# Walking a nanobody through side-chain swaps against a YdhG-like protein

A tyrosine, the second of an adjacent pair in a loop between strands, is the landmark of this site. It belongs to our target, a bacterial YdhG-like domain-containing protein, and the binder is a 115-residue nanobody. Every structure and binding outcome here is predicted by computer, and none is measured in an assay.

Target sequence: MGAKGRRGPLVKRGAMPPDSAEKQLAGFLARFSPPIARLARAARTKLRQQLPGAVEMIYDNYYALVIGFGPTERPSEAILSIVAYPRHVSVAFLNGIELPDPEKRLAGDGKLVRHIRLQRASDLEDATVRALIREAVEHADAPFTKGRRRVIVRMVSAKQRPRRGML

Starting nanobody: QVQLQESGGGLVQAGGSLRLSCAVSGISVREYNMYWYRQAPGKQRELVAIIFVFGNIGYADSAKGRFTISRDNTKNTVYLQMDNLKPEDTAVYYCNAGEGGEDYWGQGTQVTVSS

Computed backbone of the complex, before any changes:
Amino acid sequence: MGAKGRRGPLVKRGAMPPDSAEKQLAGFLARFSPPIARLARAARTKLRQQLPGAVEMIYDNYYALVIGFGPTERPSEAILSIVAYPRHVSVAFLNGIELPDPEKRLAGDGKLVRHIRLQRASDLEDATVRALIREAVEHADAPFTKGRRRVIVRMVSAKQRPRRGML
Amino acid sequence: QVQLQESGGGLVQAGGSLRLSCAVSGISVREYNMYWYRQAPGKQRELVAIIFVFGNIGYADSAKGRFTISRDNTKNTVYLQMDNLKPEDTAVYYCNAGEGGEDYWGQGTQVTVSS
Repeated sequence: MGAKGRRGPLVKRGAMPPDSAEKQLAGFLARFSPPIARLARAARTKLRQQLPGAVEMIYDNYYALVIGFGPTERPSEAILSIVAYPRHVSVAFLNGIELPDPEKRLAGDGKLVRHIRLQRASDLEDATVRALIREAVEHADAPFTKGRRRVIVRMVSAKQRPRRGML
Repeated sequence: QVQLQESGGGLVQAGGSLRLSCAVSGISVREYNMYWYRQAPGKQRELVAIIFVFGNIGYADSAKGRFTISRDNTKNTVYLQMDNLKPEDTAVYYCNAGEGGEDYWGQGTQVTVSS
């Protein structure tokens, strides 16, 4: 019994091949209320436009759905994430403590992470927020390279708390 | 090559506190979701706490408000501070580093809470 070779033709009962990462993400978002799902999707579109070549790393975690953005597949090199909660969507700056923030746009008191709670996706187009995103790219441990764009499902927890909250 | 070593378990009276440590080598705690699970005799292993690679934290309902997960990237170590312990917290506690299919587990540390 060698460690080489695929076992594609033999599938145990209850085991299914995963859907594409995009299809899985669509399913994860569909569990949220329509306003939250629309906001998260719109925020994703805006960040993709500002981060050409970003690798997206998806974690469907117990309490939140997280989409990390980085220049490579390494989670430690990610610079931003979208965090969808049942009642709101935030964009986290994963090394936000390092960023110049003269307008005090960032919230949070953790060691590294800062965030902006989105009221609408166009908040990501505000000049102050665009400047913060540019600074995050400049502080990244690796450069963003066009043609590297990928979407990867990294984690689907066994359980998730309810995604729909009161609006 | 990857090793997760739990410590800090023991016997404690109800209402007491313990701090568990998970020392990690061979991988960076900064690059993995890090978990604490526990398993009581005759029960299924259950998630207690998670610190996500991007810094978000989650807790099981049974742990919320009493337990605190943290991560020290410099020491490559994950902690579980457990306060106001109850007899139902008695279990073997396991540290885990996971990417949804490639799991690394420690050997576990026993926590026993006497009434």

Numbering runs sequentially along each chain, with no antibody scheme. Every swap is in the binder, and each step is compared with the reference, the best design up to that point. The first reference is the starting nanobody, which cannot be placed on the target with confidence.

## 1. F52Q

Consider F52Q, which is predicted to leave binding about where it was. The swap replaces an aromatic ring in CDR2 with a polar amide. Neither version docks reliably, so there are no contacts to compare, and the reference stays.

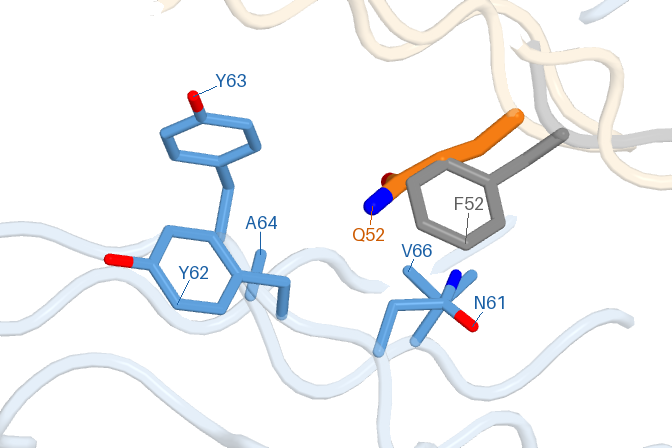
F52Q near target N61, Y63 and V66, with the old side chain gray, the new one orange and the target's residues blue. In every panel, a dashed line is a polar contact in that particular model; the text goes by what most predictions agree on, which may be fewer bonds.

## 2. F52L

The predicted grip of the F52L variant neither tightens nor loosens appreciably. Leucine keeps the position hydrophobic without the ring, but the placement is still uncertain. A tie between undocked designs says little about what a position needs, and F52 stays.

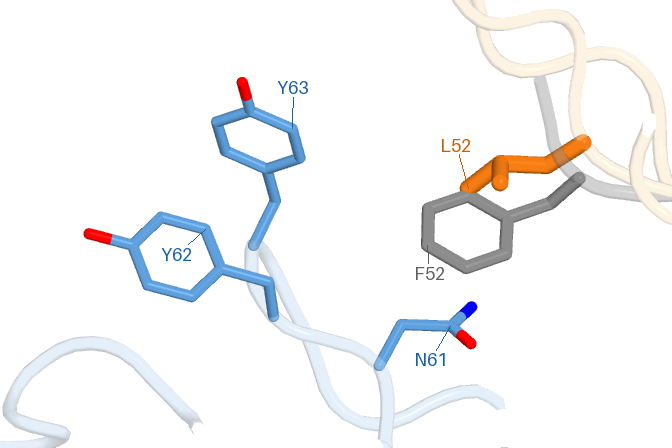
F52L beside target N61, Y62 and Y63.

## 3. E31A

E31A is evaluated for its effect on binding, and the computed call is unfavorable. Alanine removes a negative charge and most of a side chain from CDR1. With neither design settled on the target, contacts cannot explain the decline. We keep E31.

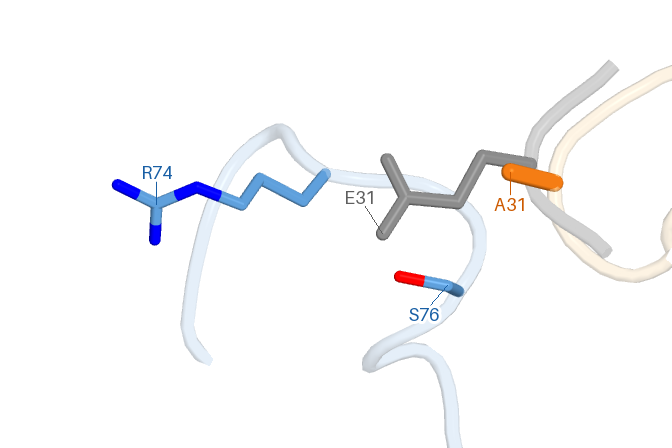
E31A with target R74 and S76.

## 4. G101R

In the G101R variant, the modelled bond with the target is stronger than in the reference. The design now takes a definite pose, yet the new CDR3 arginine holds no lasting contact with the target, so its benefit has no direct explanation. Replacing flexible glycine may restrict the loop's shape. G101R is carried into the new reference.

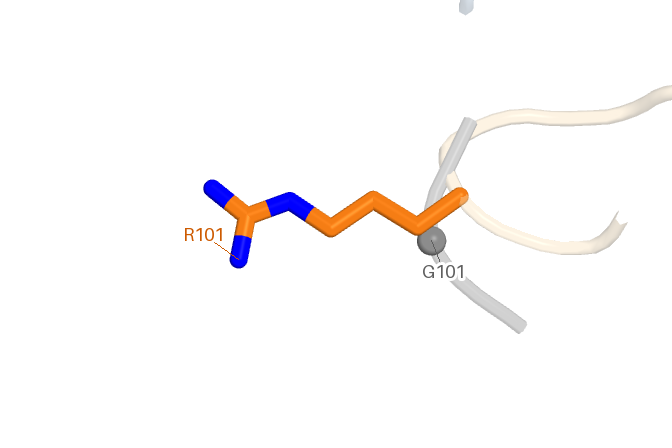
G101R, with no target residue close enough to be drawn.

## 5. F52L

Introduce F52L into this reference and what you get is a predicted decline in binding. Here the binder's F52 rests against N61 and Y63 of the target loop, and with leucine the pose becomes uncertain. A broad, flat ring probably covers this surface better than a branched chain, an advantage that may show only once the design docks. F52 stays.

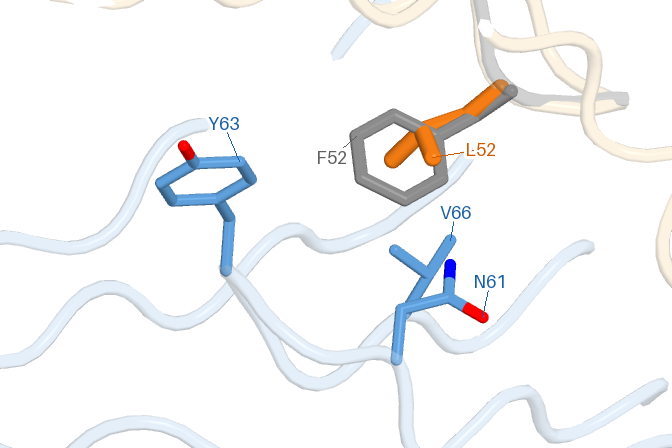
F52L with target N61, Y63 and V66.

## 6. N33T

Consider N33T, which is expected to worsen binding. The binder's N33, in CDR1, hydrogen-bonds to target N61, whereas the threonine variant has no dependable placement. Threonine is polar too, but its hydroxyl may not reach as far as the amide does. The reference is unchanged.

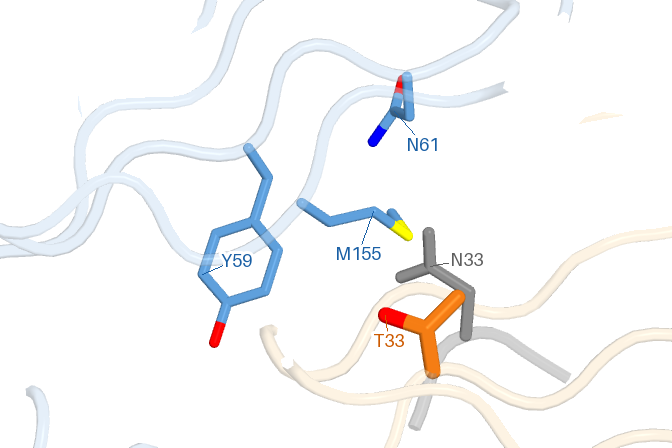
N33T among target Y59, N61 and M155.

## 7. Y35K

The modelled grip of the Y35K variant loosens. The binder's Y35, at the end of CDR1, only grazes target M155, yet lysine leaves the docking in doubt. So light a contact hardly explains the result, though the ring may support neighboring binder residues. We keep Y35.

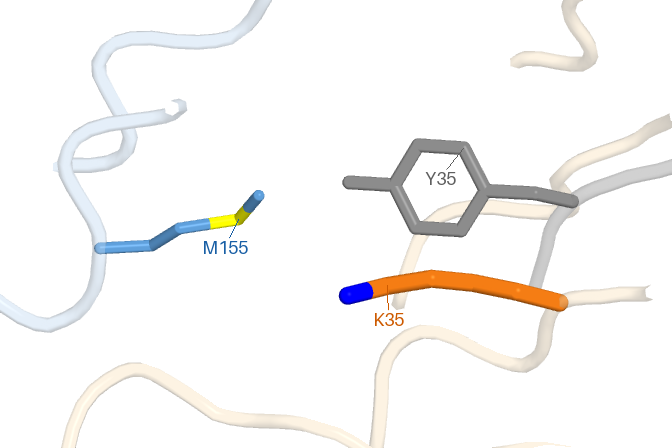
Y35K next to target M155.

## 8. E99H

E99H is evaluated next, and the predicted effect on binding is strongly unfavorable. The binder's E99, in CDR3, lies against target Y59, hydrogen-bonds to it and forms a salt bridge with target R154. With histidine, no reliable pose remains. A carboxylate can serve both a tyrosine hydroxyl and a positive arginine, and histidine probably fails for lack of that negative charge. E99 stays.

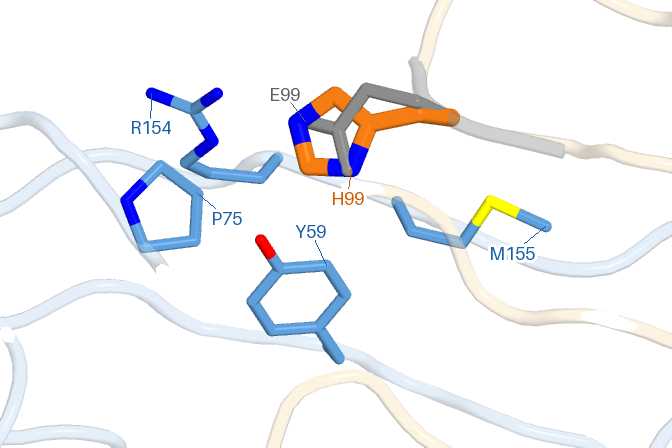
E99H laid onto the earlier design's pose, with target Y59, P75, R154 and M155.

## 9. E31W, Y35R, Y59H and E99F

In the variant combining E31W, Y35R, Y59H and E99F, the computed bond with the target is far weaker than in the reference. Beforehand, binder E31 touches and hydrogen-bonds to target S76, and Y35 brushes target M155. The binder's own Y59, in CDR2, makes a backbone hydrogen bond with target Y63, while E99 holds target Y59 and R154.

Afterward, the nanobody cannot be placed with confidence. Trading both glutamates for bulky aromatics is a plausible cause, but we cannot divide the blame among simultaneous swaps. None is kept.

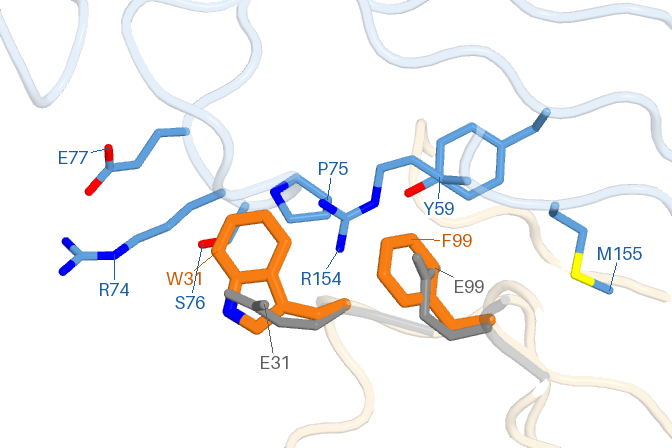
E31W and E99F laid onto the earlier design's pose, with target residues including Y59, R74, S76 and R154.

## 10. G98T

Introduce G98T and the prediction is a decline in binding. The binder's G98, in CDR3, just skims target M155, and with threonine the pose is no longer clear. A branched side chain may crowd this spot or bend the backbone leading into E99. Glycine stays.

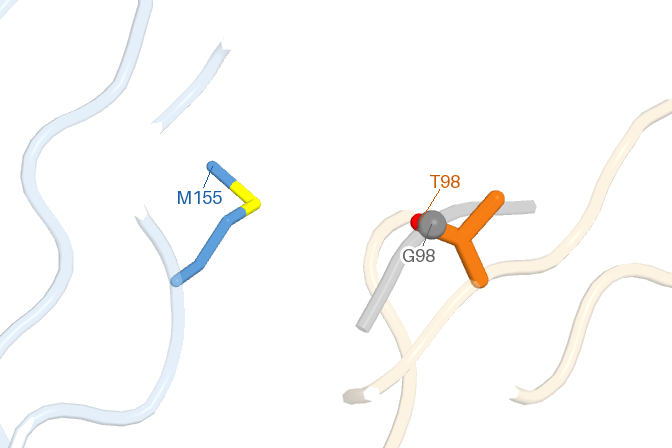
G98T near target M155.

## 11. N56M, G58N, Y59V and E102D

Consider N56M, G58N, Y59V and E102D together, which are predicted to improve binding. In CDR2, binder N56 only brushes target V83, Y85 and A92, whereas M56 settles against target A92, V113 and H115. A long, flexible, nonpolar chain seems to suit that patch. Binder G58 merely grazes target Y63, but N58 lies against both Y63 and Y85 and hydrogen-bonds to Y85.

Binder position 59 gives up its backbone hydrogen bond to target Y63, leaving valine in faint contact. In CDR3, D102 forms a salt bridge with target R7, where E102 has no steady partner.

The pose also shifts. Binder R30 gains a salt bridge with target D141, and F52 leaves target Y63 for A64 and V66. This step cannot credit any single swap, and all four enter the reference.

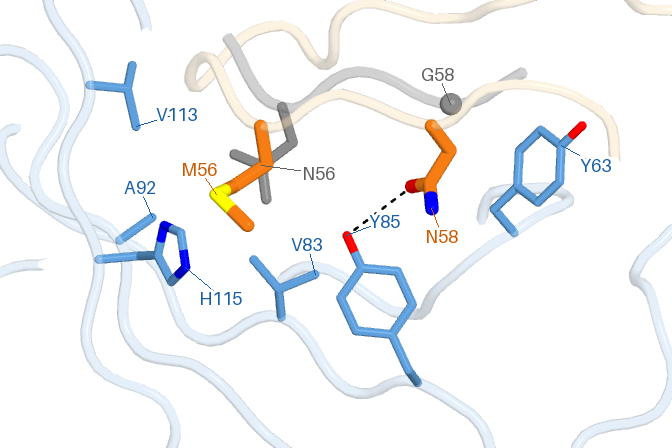
N56M and G58N with target Y63, V83, Y85, A92, V113 and H115.

## 12. I57T

The predicted grip of the I57T variant tightens. Old and new CDR2 side chains alike make only glancing contact with target Y85, so the contacts do not account for the gain. Threonine keeps isoleucine's branching while being smaller and more polar, which might suit a spot open to water. I57T joins the reference.

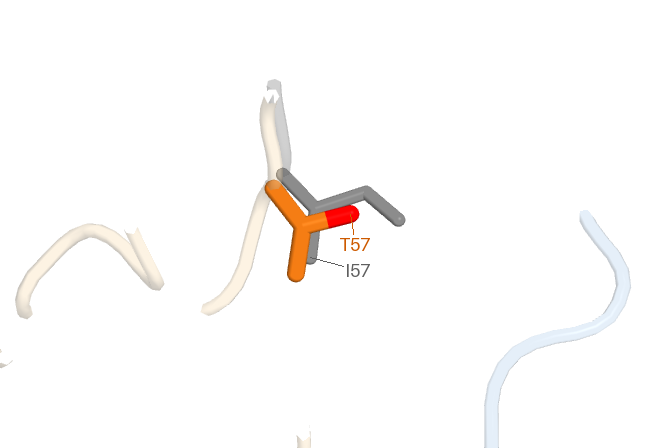
I57T, with no target residue near enough to be drawn.

## 13. F54H

F54H is evaluated for binding, and the computed call is sharply unfavorable. The binder's F54, in CDR2, nestles in a largely hydrophobic pocket lined by target M57, Y59, V66, G68, P75, A78, S81 and L94. The histidine variant loses any trustworthy placement. Its smaller, polar ring probably fills the pocket less well and costs more to pull out of water. We keep F54.

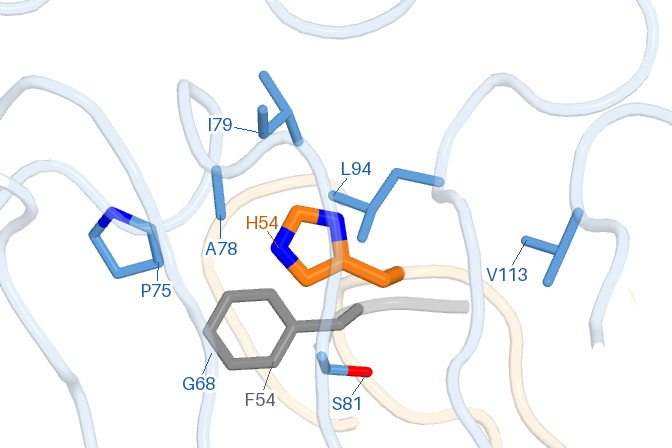
F54H laid onto the earlier design's pose, with target residues including G68, P75, A78, S81 and L94.

## 14. N33T

In the N33T variant of the present design, the modelled bond with the target is weaker than in the reference. This time the pose survives, so we can see the change. The hydrogen bond to target N61 disappears, and threonine only skims target Y59, N61 and M155. That supports the earlier inference about the amide's reach, and N33 stays.

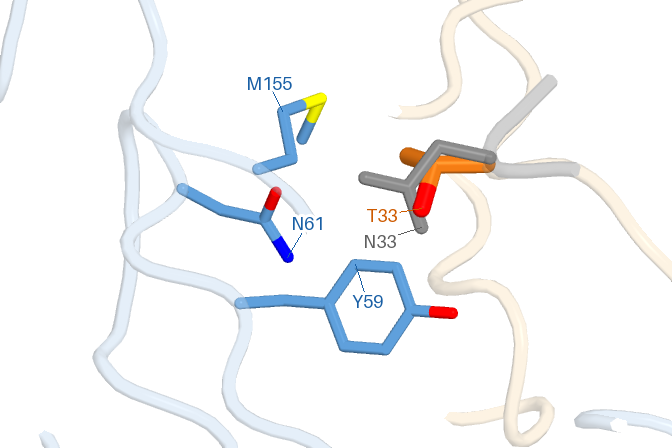
N33T shown with target Y59, N61 and M155.

## 15. N58G

Introduce N58G and what you get is a steep decline in predicted binding. Glycine gives up the hydrogen bond to target Y85 and the close fit against both tyrosines, retaining a faint touch on target Y63. Elsewhere, binder R30 loses its salt bridge with target D141, and E99 no longer lies snugly against target Y59.

Because this reverses just one swap from step 11, it shows that N58 matters in its own right, probably by steadying the whole pose. N58 stays.

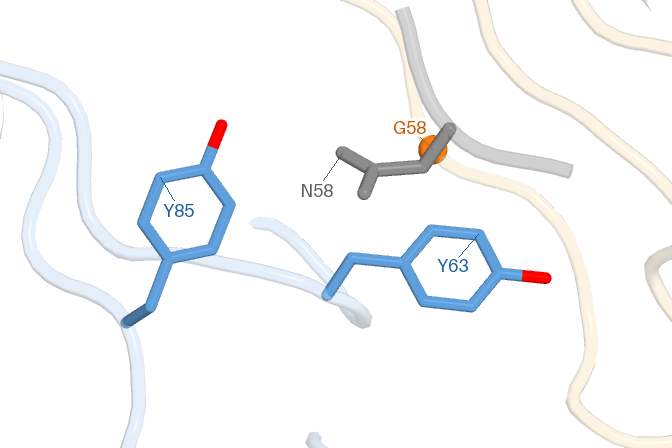
N58G beside target Y63 and Y85.

## What this target wants

The best design is the reference from step 12, carrying N56M, I57T, G58N, Y59V, G101R and E102D. It has a confidently modelled interface and is predicted to bind far better than the start.

Final nanobody: QVQLQESGGGLVQAGGSLRLSCAVSGISVREYNMYWYRQAPGKQRELVAIIFVFGMTNVADSAKGRFTISRDNTKNTVYLQMDNLKPEDTAVYYCNAGEGRDDYWGQGTQVTVSS

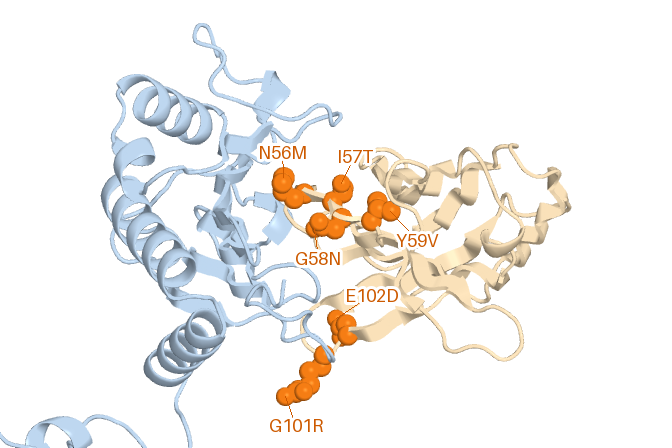
The whole final complex, with the target pale blue, the binder pale orange and side chains that differ from the start as orange spheres.

The predictions favor a mostly hydrophobic CDR2, with phenylalanine at binder 54 in the pocket and another at 52 against target N61, A64 and V66. Asparagine at binder 58 engages target Y85 and the landmark tyrosine, Y63, which also meets binder framework residues L47, I50 and A60. Methionine at binder 56 covers the target's V113 patch, though its contribution is never isolated.

Around this core, they favor well-matched polar groups: binder E99 for target Y59 and R154, N33 for target N61, E31 for target R74 and S76, and R30 for target S76 and D141. Binder R101 and T57 help without an evident contact explanation, while the D102 salt bridge is not among the final contacts.

The swaps to avoid, on these predictions, put a polar ring at binder 54, remove the acid at 31 or 99, shorten the side chain at 33 or 58, replace the aromatic at 35 or 52, or add bulk at 98.